# Fitting a nanobody to a greasy patch on a zinc-binding dehydrogenase

Oily side chains gain from being buried, while charged ones pay for leaving water unless they find a partner. This site, on a zinc-binding dehydrogenase from the Terrabacteria group, has both kinds close together, so a binder must cover one without stranding the other. Every structure and binding effect here is computed, not measured.

Target sequence: MTTYKATKESLVRPGQWLVAYGAGGLGNLAVQYAKKVFGAKVIAVDINDDKLALARKVGADHVINGREVEDVPARIRELTGGGAHAAVVTAVSKVAFNQAIESVRAGGSVVAVGLPSEMMELSIVKIVLD

Starting nanobody: QVQLQESGGGLVQAGGSLRLSCAASAASPIFDLMGWYRQAPGKERAAAAAATASGRIFAADSVKGRFTISRDNAKNTVYLQMNSLKPEDTAVYYCAAFDFDEGITEYWGQGTQVTVSS

This is the structural model for those sequences.
């Protein structure tokens, strides 16, 4: 049995906003899944322009370079009309986690997904905001 | 080394209250997220309540209005005040802490039994 468990629970409905914090390998899968399976509108956030270009190619409706935008959560709230419905954090850091919380509207979800280096087991932390 | 020490569990009648405490060892950092997960017999472990280092709190719908989480960063301790307890709150309650510095690092307590008699 693999130790990886994919979360199959729907984080968003068609037309709702999902933010991907991190546009690396896992982030790109999140963008594609949100667009193609759930019909969501997607914002990808990263500090690497090459990764953001790929995120747009695979379906992100907007991309944000976190080094070039002073207040990423505020930009997301502006783009989404009050906050995203969900955020998936694959480039896990204290900054990305806190920004994700501030990017999501009340009742929305923040999911942090990380790989421990030695075990190849995903760690998944999900929080539903009040 | 990070160690989480839980206390405050026990047996209580329905409608009663308990206060859980979880203290991190003196060498522990201030965690990004600390909280309480619970596992009832035959069920999966599920989040009950959590608090970020900045003071944002979260609670599962099943405990909202009855459980209150608080966090004292100076003592590196999280508390769960459980009021209006119901038999369905019977579970092992685990303290959990998460650090997001480089990926996700999880720390777990050994668990404390909470039993609510009808």
């Amino acid at each position: 049995m693999t130790t990886y468990k994919a979360t199959k629970e729907s984080l968003v409905r068609p037309g709702q906003w999902l933010v991907a914090y991190g546009a690396g390998g896992l982030g790109n899968l999140a963008v594609q899944y949100a667009k193609k399976v759930f019909g969501a509108k997607v914002i990808a956030v990263d500090i690497n322009d090459d990764k953001l270009a790929l995120a747009r190619k695979v379906g992100a409706d907007h991309v944000i370079n976190g080094r070039e935008v002073e207040d990423v959560p505020a930009r997301i709230r502006e783009l989404t009309g009050g906050g995203a419905h969900a955020a998936v954090v694959t480039a896990v850091s204290k900054v990305a986690f806190n920004q994700a919380i501030e990017s999501v509207r009340a009742g929305g979800s923040v999911v942090a997904v990380g790989l421990p280096s030695e075990m190849m087991e995903l760690s998944i932390v999900k929080i539903v905001l009040d | 080394q990070v160690q989480l020490q839980e206390s405050g569990g026990g047996l209580v009648q329905a409608g009663g209250s308990l206060r859980l405490s979880c203290a991190a060892s003196a060498a522990s950092p201030i965690f990004d997220l600390m909280g309480w997960y619970r596992q009832a017999p035959g069920k999966e472990r599920a989040a009950a309540a959590a608090a970020t280092a900045s003071g944002r709190i979260f609670a599962a719908d099943s405990v909202k209005g009855r459980f209150t989480i608080s966090r004292d960063n100076a003592k590196n301790t999280v508390y769960l005040q459980m009021n209006s307890l119901k038999p369905e709150d019977t579970a092992v309650y685990y303290c959990a802490a998460f650090d997001f510095d480089e990926g996700i690092t999880e720390y777990w307590g050994q668990g404390t039994q909470v039993t609510v008699s009808s």

Numbering runs sequentially along each chain, not by an antibody scheme. Mutations are always in the nanobody, and the parent is the best design so far.

## 1. I30L, T52V, F100G, D101P

Q: I30 has no steady contact, T52 touches target F97, F100 rests against target V92, F97 and V125, and D101 pairs with target K94. Would these mutations give a stronger or weaker binder?

A: Much weaker, by prediction, with no reliable placement. Losing the F100 ring is one plausible cause among several.

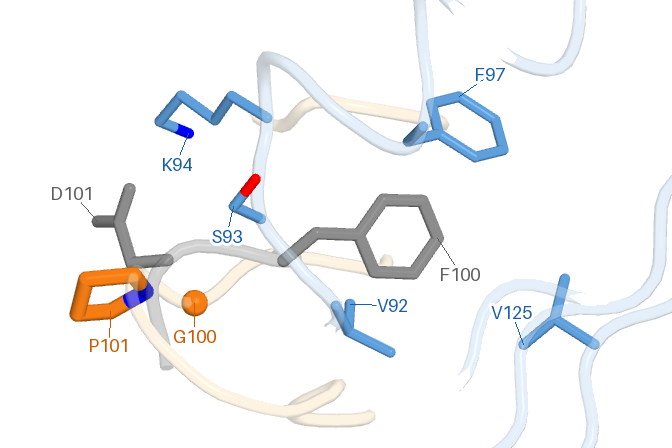
F100G and D101P near target V92, K94, F97 and V125, overlaid on the parent's pose, with old side chains gray, new ones orange and target residues blue. Only one of the repeated predictions is pictured each time, with dashes for its possible hydrogen bonds; the description keeps to bonds found in a majority of the models.

## 2. F58W

Q: In CDR2, F58 lies against target I101, I127 and L129. Is the tryptophan variant a poorer binder?

A: Yes, poorer in the model, and its position is uncertain. The larger ring may not fit.

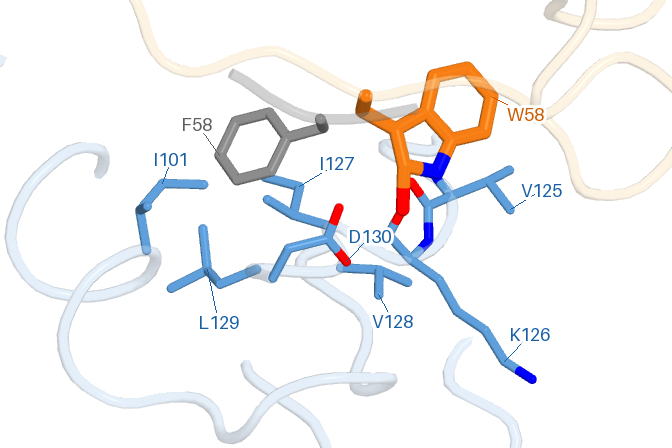
F58W beside target I101, I127 and L129.

## 3. E102G

Q: The nanobody's E102, in CDR3, has no steady partner. Does the glycine variant hold on more tightly?

A: Seemingly yes, by prediction, so it becomes the parent. G102 grazes target V92, and D101 loses its salt bridge to target K94. Shedding an unpaired charge or freeing the loop may outweigh that loss.

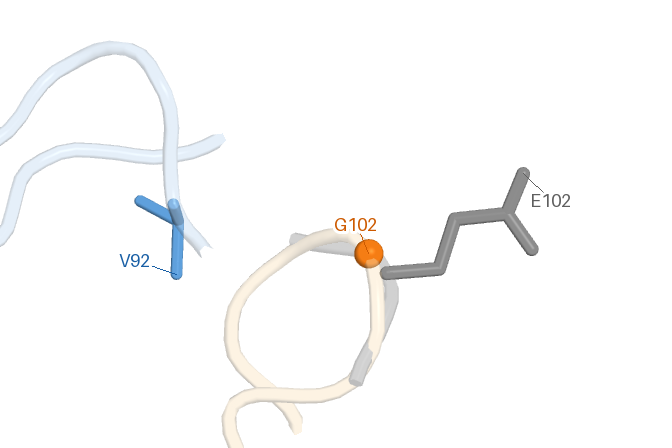
E102G near target V92.

## 4. F98V

Q: F98, in CDR3, leans on target V125. Would valine be preferred?

A: No, the parent is predicted to bind far better. The variant finds no dependable pose, perhaps because valine is too short to replace the ring.

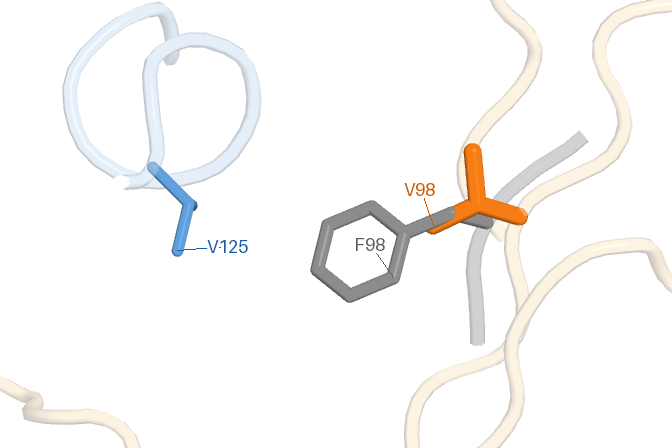
F98V beside target V125.

## 5. T52W, A59H, D99Q, G103M

Q: T52, A59 and G103 brush target F97, D130 and V92 respectively, while D99 pairs with target K94. Does this variant retain, exceed or fall short of the parent's binding?

A: It is predicted to fall far short, with no settled pose. Added bulk and a lost charge are both suspects.

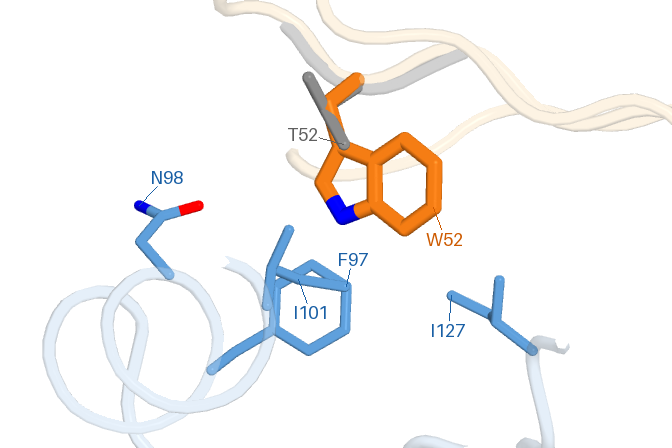
T52W overlaid on the parent's pose, near target F97, N98, I101 and I127.

## 6. G103W

Q: G103 only skims target V92. Does binding survive a tryptophan here intact?

A: No, modelled binding weakens and the placement becomes unclear. This part of CDR3 may need glycine's small size or flexibility.

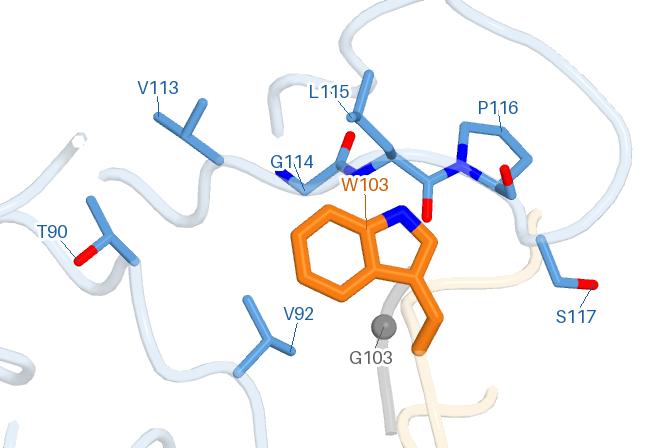
G103W near target V92 and V113 through S117.

## 7. P29S, A50Y, I57H, T105K

Q: P29, A50 and T105 have no steady contacts, and I57 grazes target D130. Stronger or weaker after these mutations?

A: Stronger, the model predicts, and all four carry forward. Y50 meets target I127 and hydrogen-bonds to target V128's backbone, while H57 bonds backbone to backbone with target D130. S29 brushes target K94, and K105 has no steady partner.

Elsewhere, I30's backbone bonds to target K94, D32 and T52 settle against target F97 and I101, and F58 leaves target I127 and L129. The new hydrogen bonds probably help, though no mutation can take sole credit.

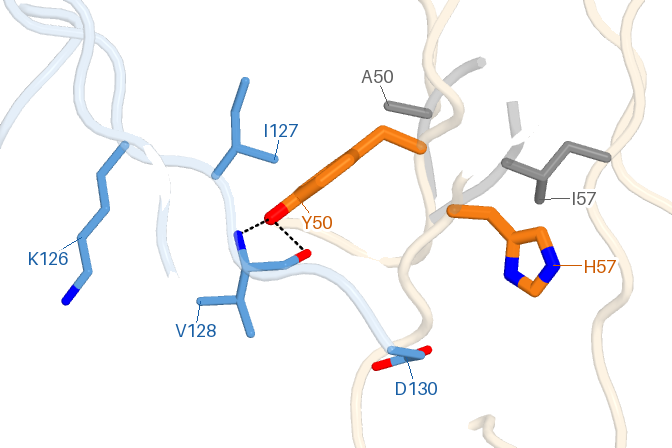
A50Y and I57H beside target I127, V128 and D130.

## 8. D101E

Q: D101 now rests against target K94. Is the glutamate variant a poorer binder?

A: No, it is predicted to be equivalent, and the parent stays. E101 makes the same contact, so the extra carbon seems to add little.

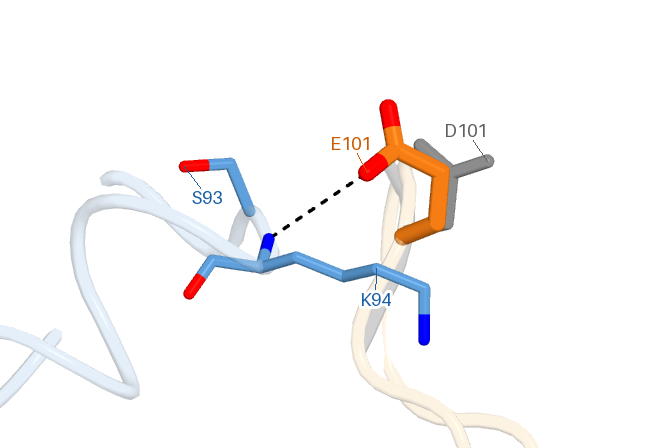
D101E beside target S93 and K94.

## 9. I104F

Q: I104, in CDR3, nestles among target A112, V113, G114, S123 and V125. Does phenylalanine hold on more tightly?

A: Seemingly not; its predicted grip loosens greatly. F104 loses target A112 and V113, while F98 leaves target V125 and F100 leaves target V92 and S93. D32 gains contacts, but the ring probably fits poorly and displaces its CDR3 neighbours.

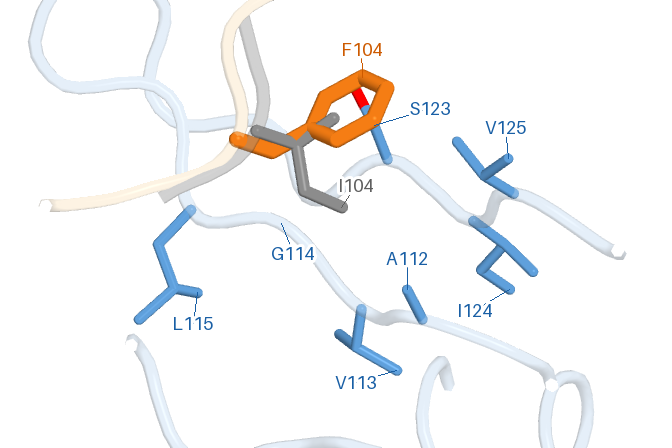
I104F among target A112, V113, G114, S123 and V125.

## 10. L33G, R56G, F58Y, G102V

Q: L33 touches target I127, F58 touches target V128, and G102 skims target V92 and S93. R56 lies along target I101 and L129 and bonds to the target backbone at I101 and V104. Would this variant be preferred?

A: No, the parent binds far better in the model, and the variant cannot be placed reliably. Deleting two interface side chains is a likely contributor.

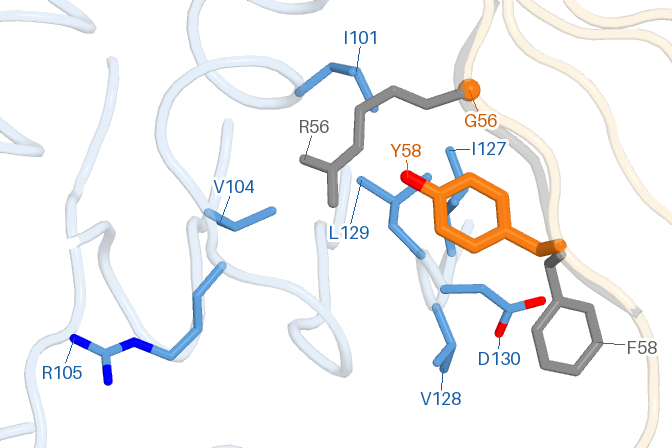
R56G and F58Y overlaid on the parent's pose, near target I101, V104, V128 and L129.

## 11. Y50F, H57N, A59Y, F100M

Q: Y50 engages target I127 and V128, and the H57 and A59 backbones bond to target D130. F100 covers target V92, F97, A112 and V125, with backbone bonds to target S93 and K94. Is binding retained, exceeded or reduced?

A: Retained, by prediction, so the parent stays. M100 covers the same hydrophobic residues, and Y59 keeps its backbone bond, while F50 and N57 make only glancing contact. R56 trades target I101 for a salt bridge with target E102, which may offset the losses.

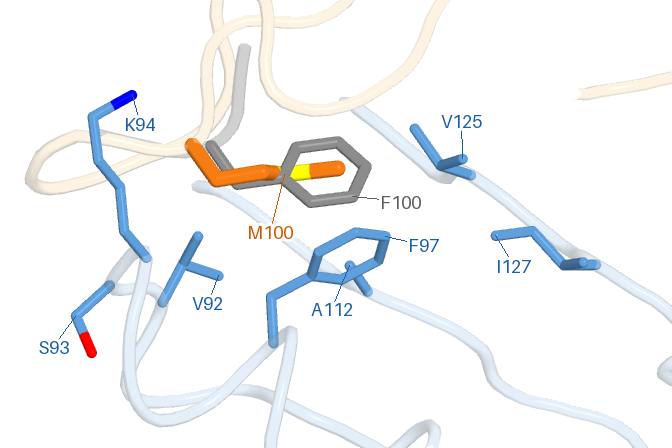
F100M among target V92, F97, A112 and V125.

## 12. R56Y, D99E, F100Y, I104P

Q: R56 bonds to the target backbone, D99 pairs with target K94, and F100 and I104 cover the patch around target V125. Does binding survive these mutations intact?

A: No, predicted binding weakens sharply, with no trustworthy pose. So many contacts change that the cause cannot be isolated.

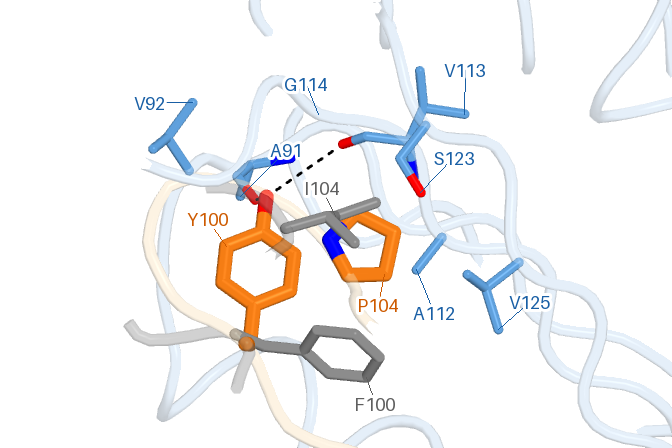
F100Y and I104P near target V92, A112 and V125.

## 13. Y50D, D99E, D101S, G102L

Q: Y50 lies against target I127, D99 and D101 meet target K94, and G102 skims target V92 and S93. Is the result stronger or weaker?

A: Much weaker in the model, without a clear pose. A carboxylate beside oily target I127 could be costly, though the CDR3 mutations may also matter.

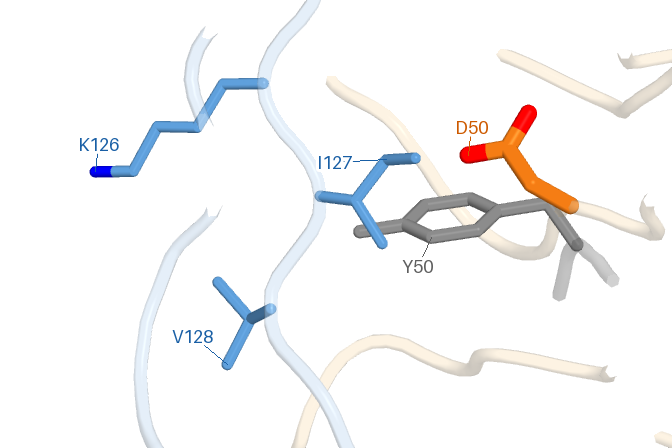
Y50D near target K126, I127 and V128.

## 14. E106K

Q: E106, in CDR3, hydrogen-bonds to target S123 in the starting design but now has no steady partner. Is the lysine variant a poorer binder?

A: No, it is predicted to bind better and becomes the parent. K106 brushes target I124 and V125, R56 gains contact with target V104, and F100 loses its bond to target S93. These small shifts do not clearly explain the gain.

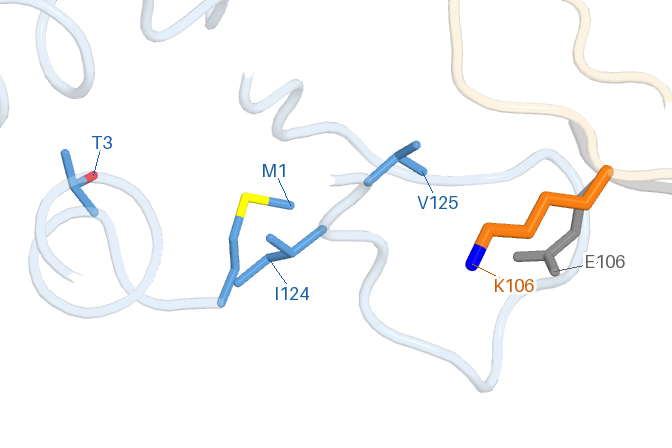
E106K near target I124 and V125.

## 15. D99N

Q: D99 forms a salt bridge with target K94. Does asparagine hold on more tightly?

A: Seemingly not; the modelled grip loosens. N99 still hydrogen-bonds to the lysine, and since the shape is nearly unchanged, the charge probably matters.

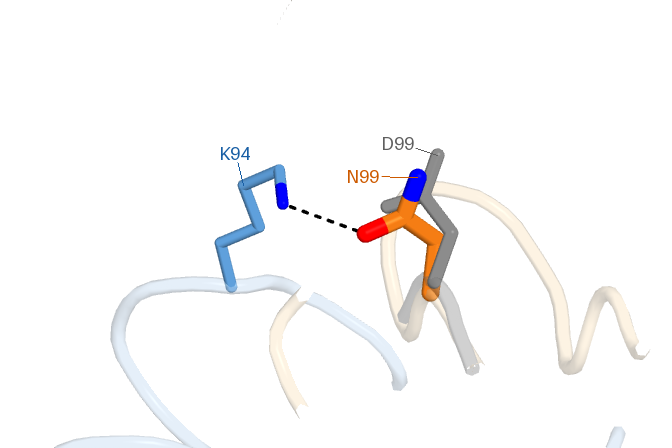
D99N beside target K94.

## 16. L33A, F58Y, F100M, G102Y

Q: L33 touches target I127, F58 touches target V128, F100 spans target V92, F97, A112 and V125, and G102 skims target V92 and S93. Would this variant be preferred?

A: No, the parent is expected to bind far better. Y58 keeps its contact and Y102 grazes target V92, but A33 hardly reaches target I127, and M100 retains only target F97 and V125. Methionine covers more in variant 11, so the combination may be responsible.

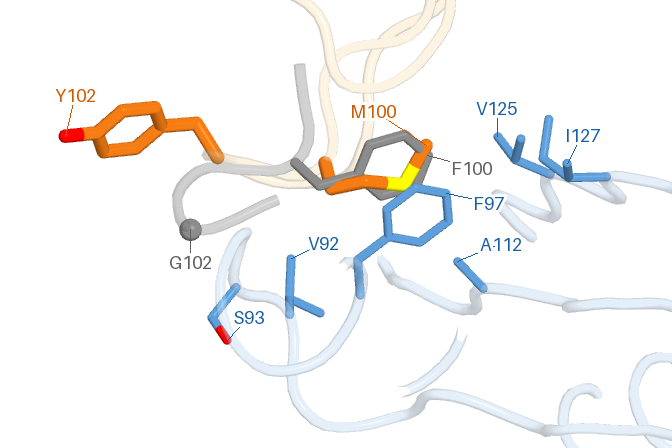
F100M and G102Y near target V92, F97 and V125.

## 17. Y50A

Q: Y50 rests against target I127 and bonds to target V128's backbone. Does restoring alanine retain, exceed or fall short of the parent's binding?

A: It falls far short, by prediction. A50 has no steady contact, I30 loses target K94, and R56 loses target V104. Since variant 11 tolerates phenylalanine, the ring may matter more than its hydroxyl.

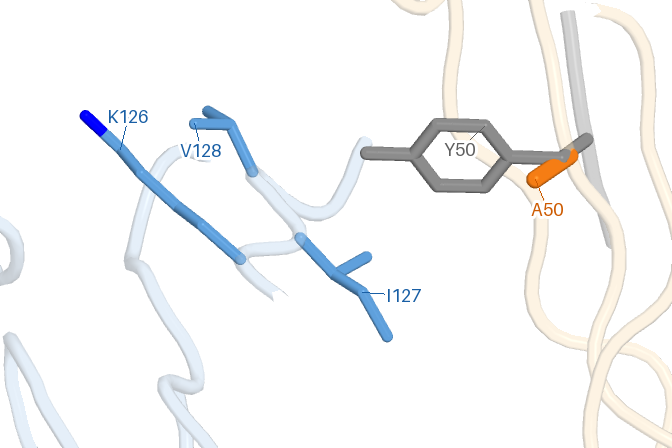
Y50A near target K126, I127 and V128.

## What this target wants

The best design is variant 14, carrying P29S, A50Y, I57H, E102G, T105K and E106K. It is predicted to bind far better than the start, with moderate confidence in the interface.

Final sequence: QVQLQESGGGLVQAGGSLRLSCAASAASSIFDLMGWYRQAPGKERAAAAYATASGRHFAADSVKGRFTISRDNAKNTVYLQMNSLKPEDTAVYYCAAFDFDGGIKKYWGQGTQVTVSS

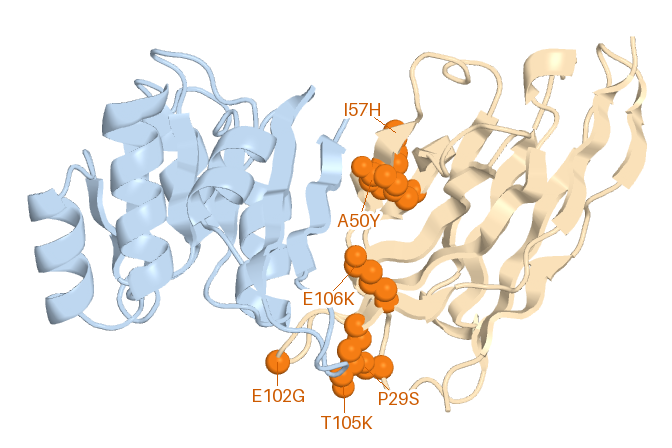
The final complex, with the target pale blue, the nanobody pale orange and side chains that differ from the start as orange spheres.

The predictions favor a fitted hydrophobic CDR3 over target V92, F97, A112 and V125: a ring at 98, phenylalanine or sometimes methionine at 100, and isoleucine at 104. They also favor an aromatic at 50, which joins L33 on target I127.

Around that core, D99's negative charge suits target K94, which D32 also pairs with. R56 bonds to the target backbone, while the H57 and A59 backbones and framework K64 hold target D130. Glycine at 102 and lysine at 106 are preferred to unpaired glutamates.

The predictions argue against enlarging F58, G103 or I104, shrinking Y50 or F98, and neutralizing D99.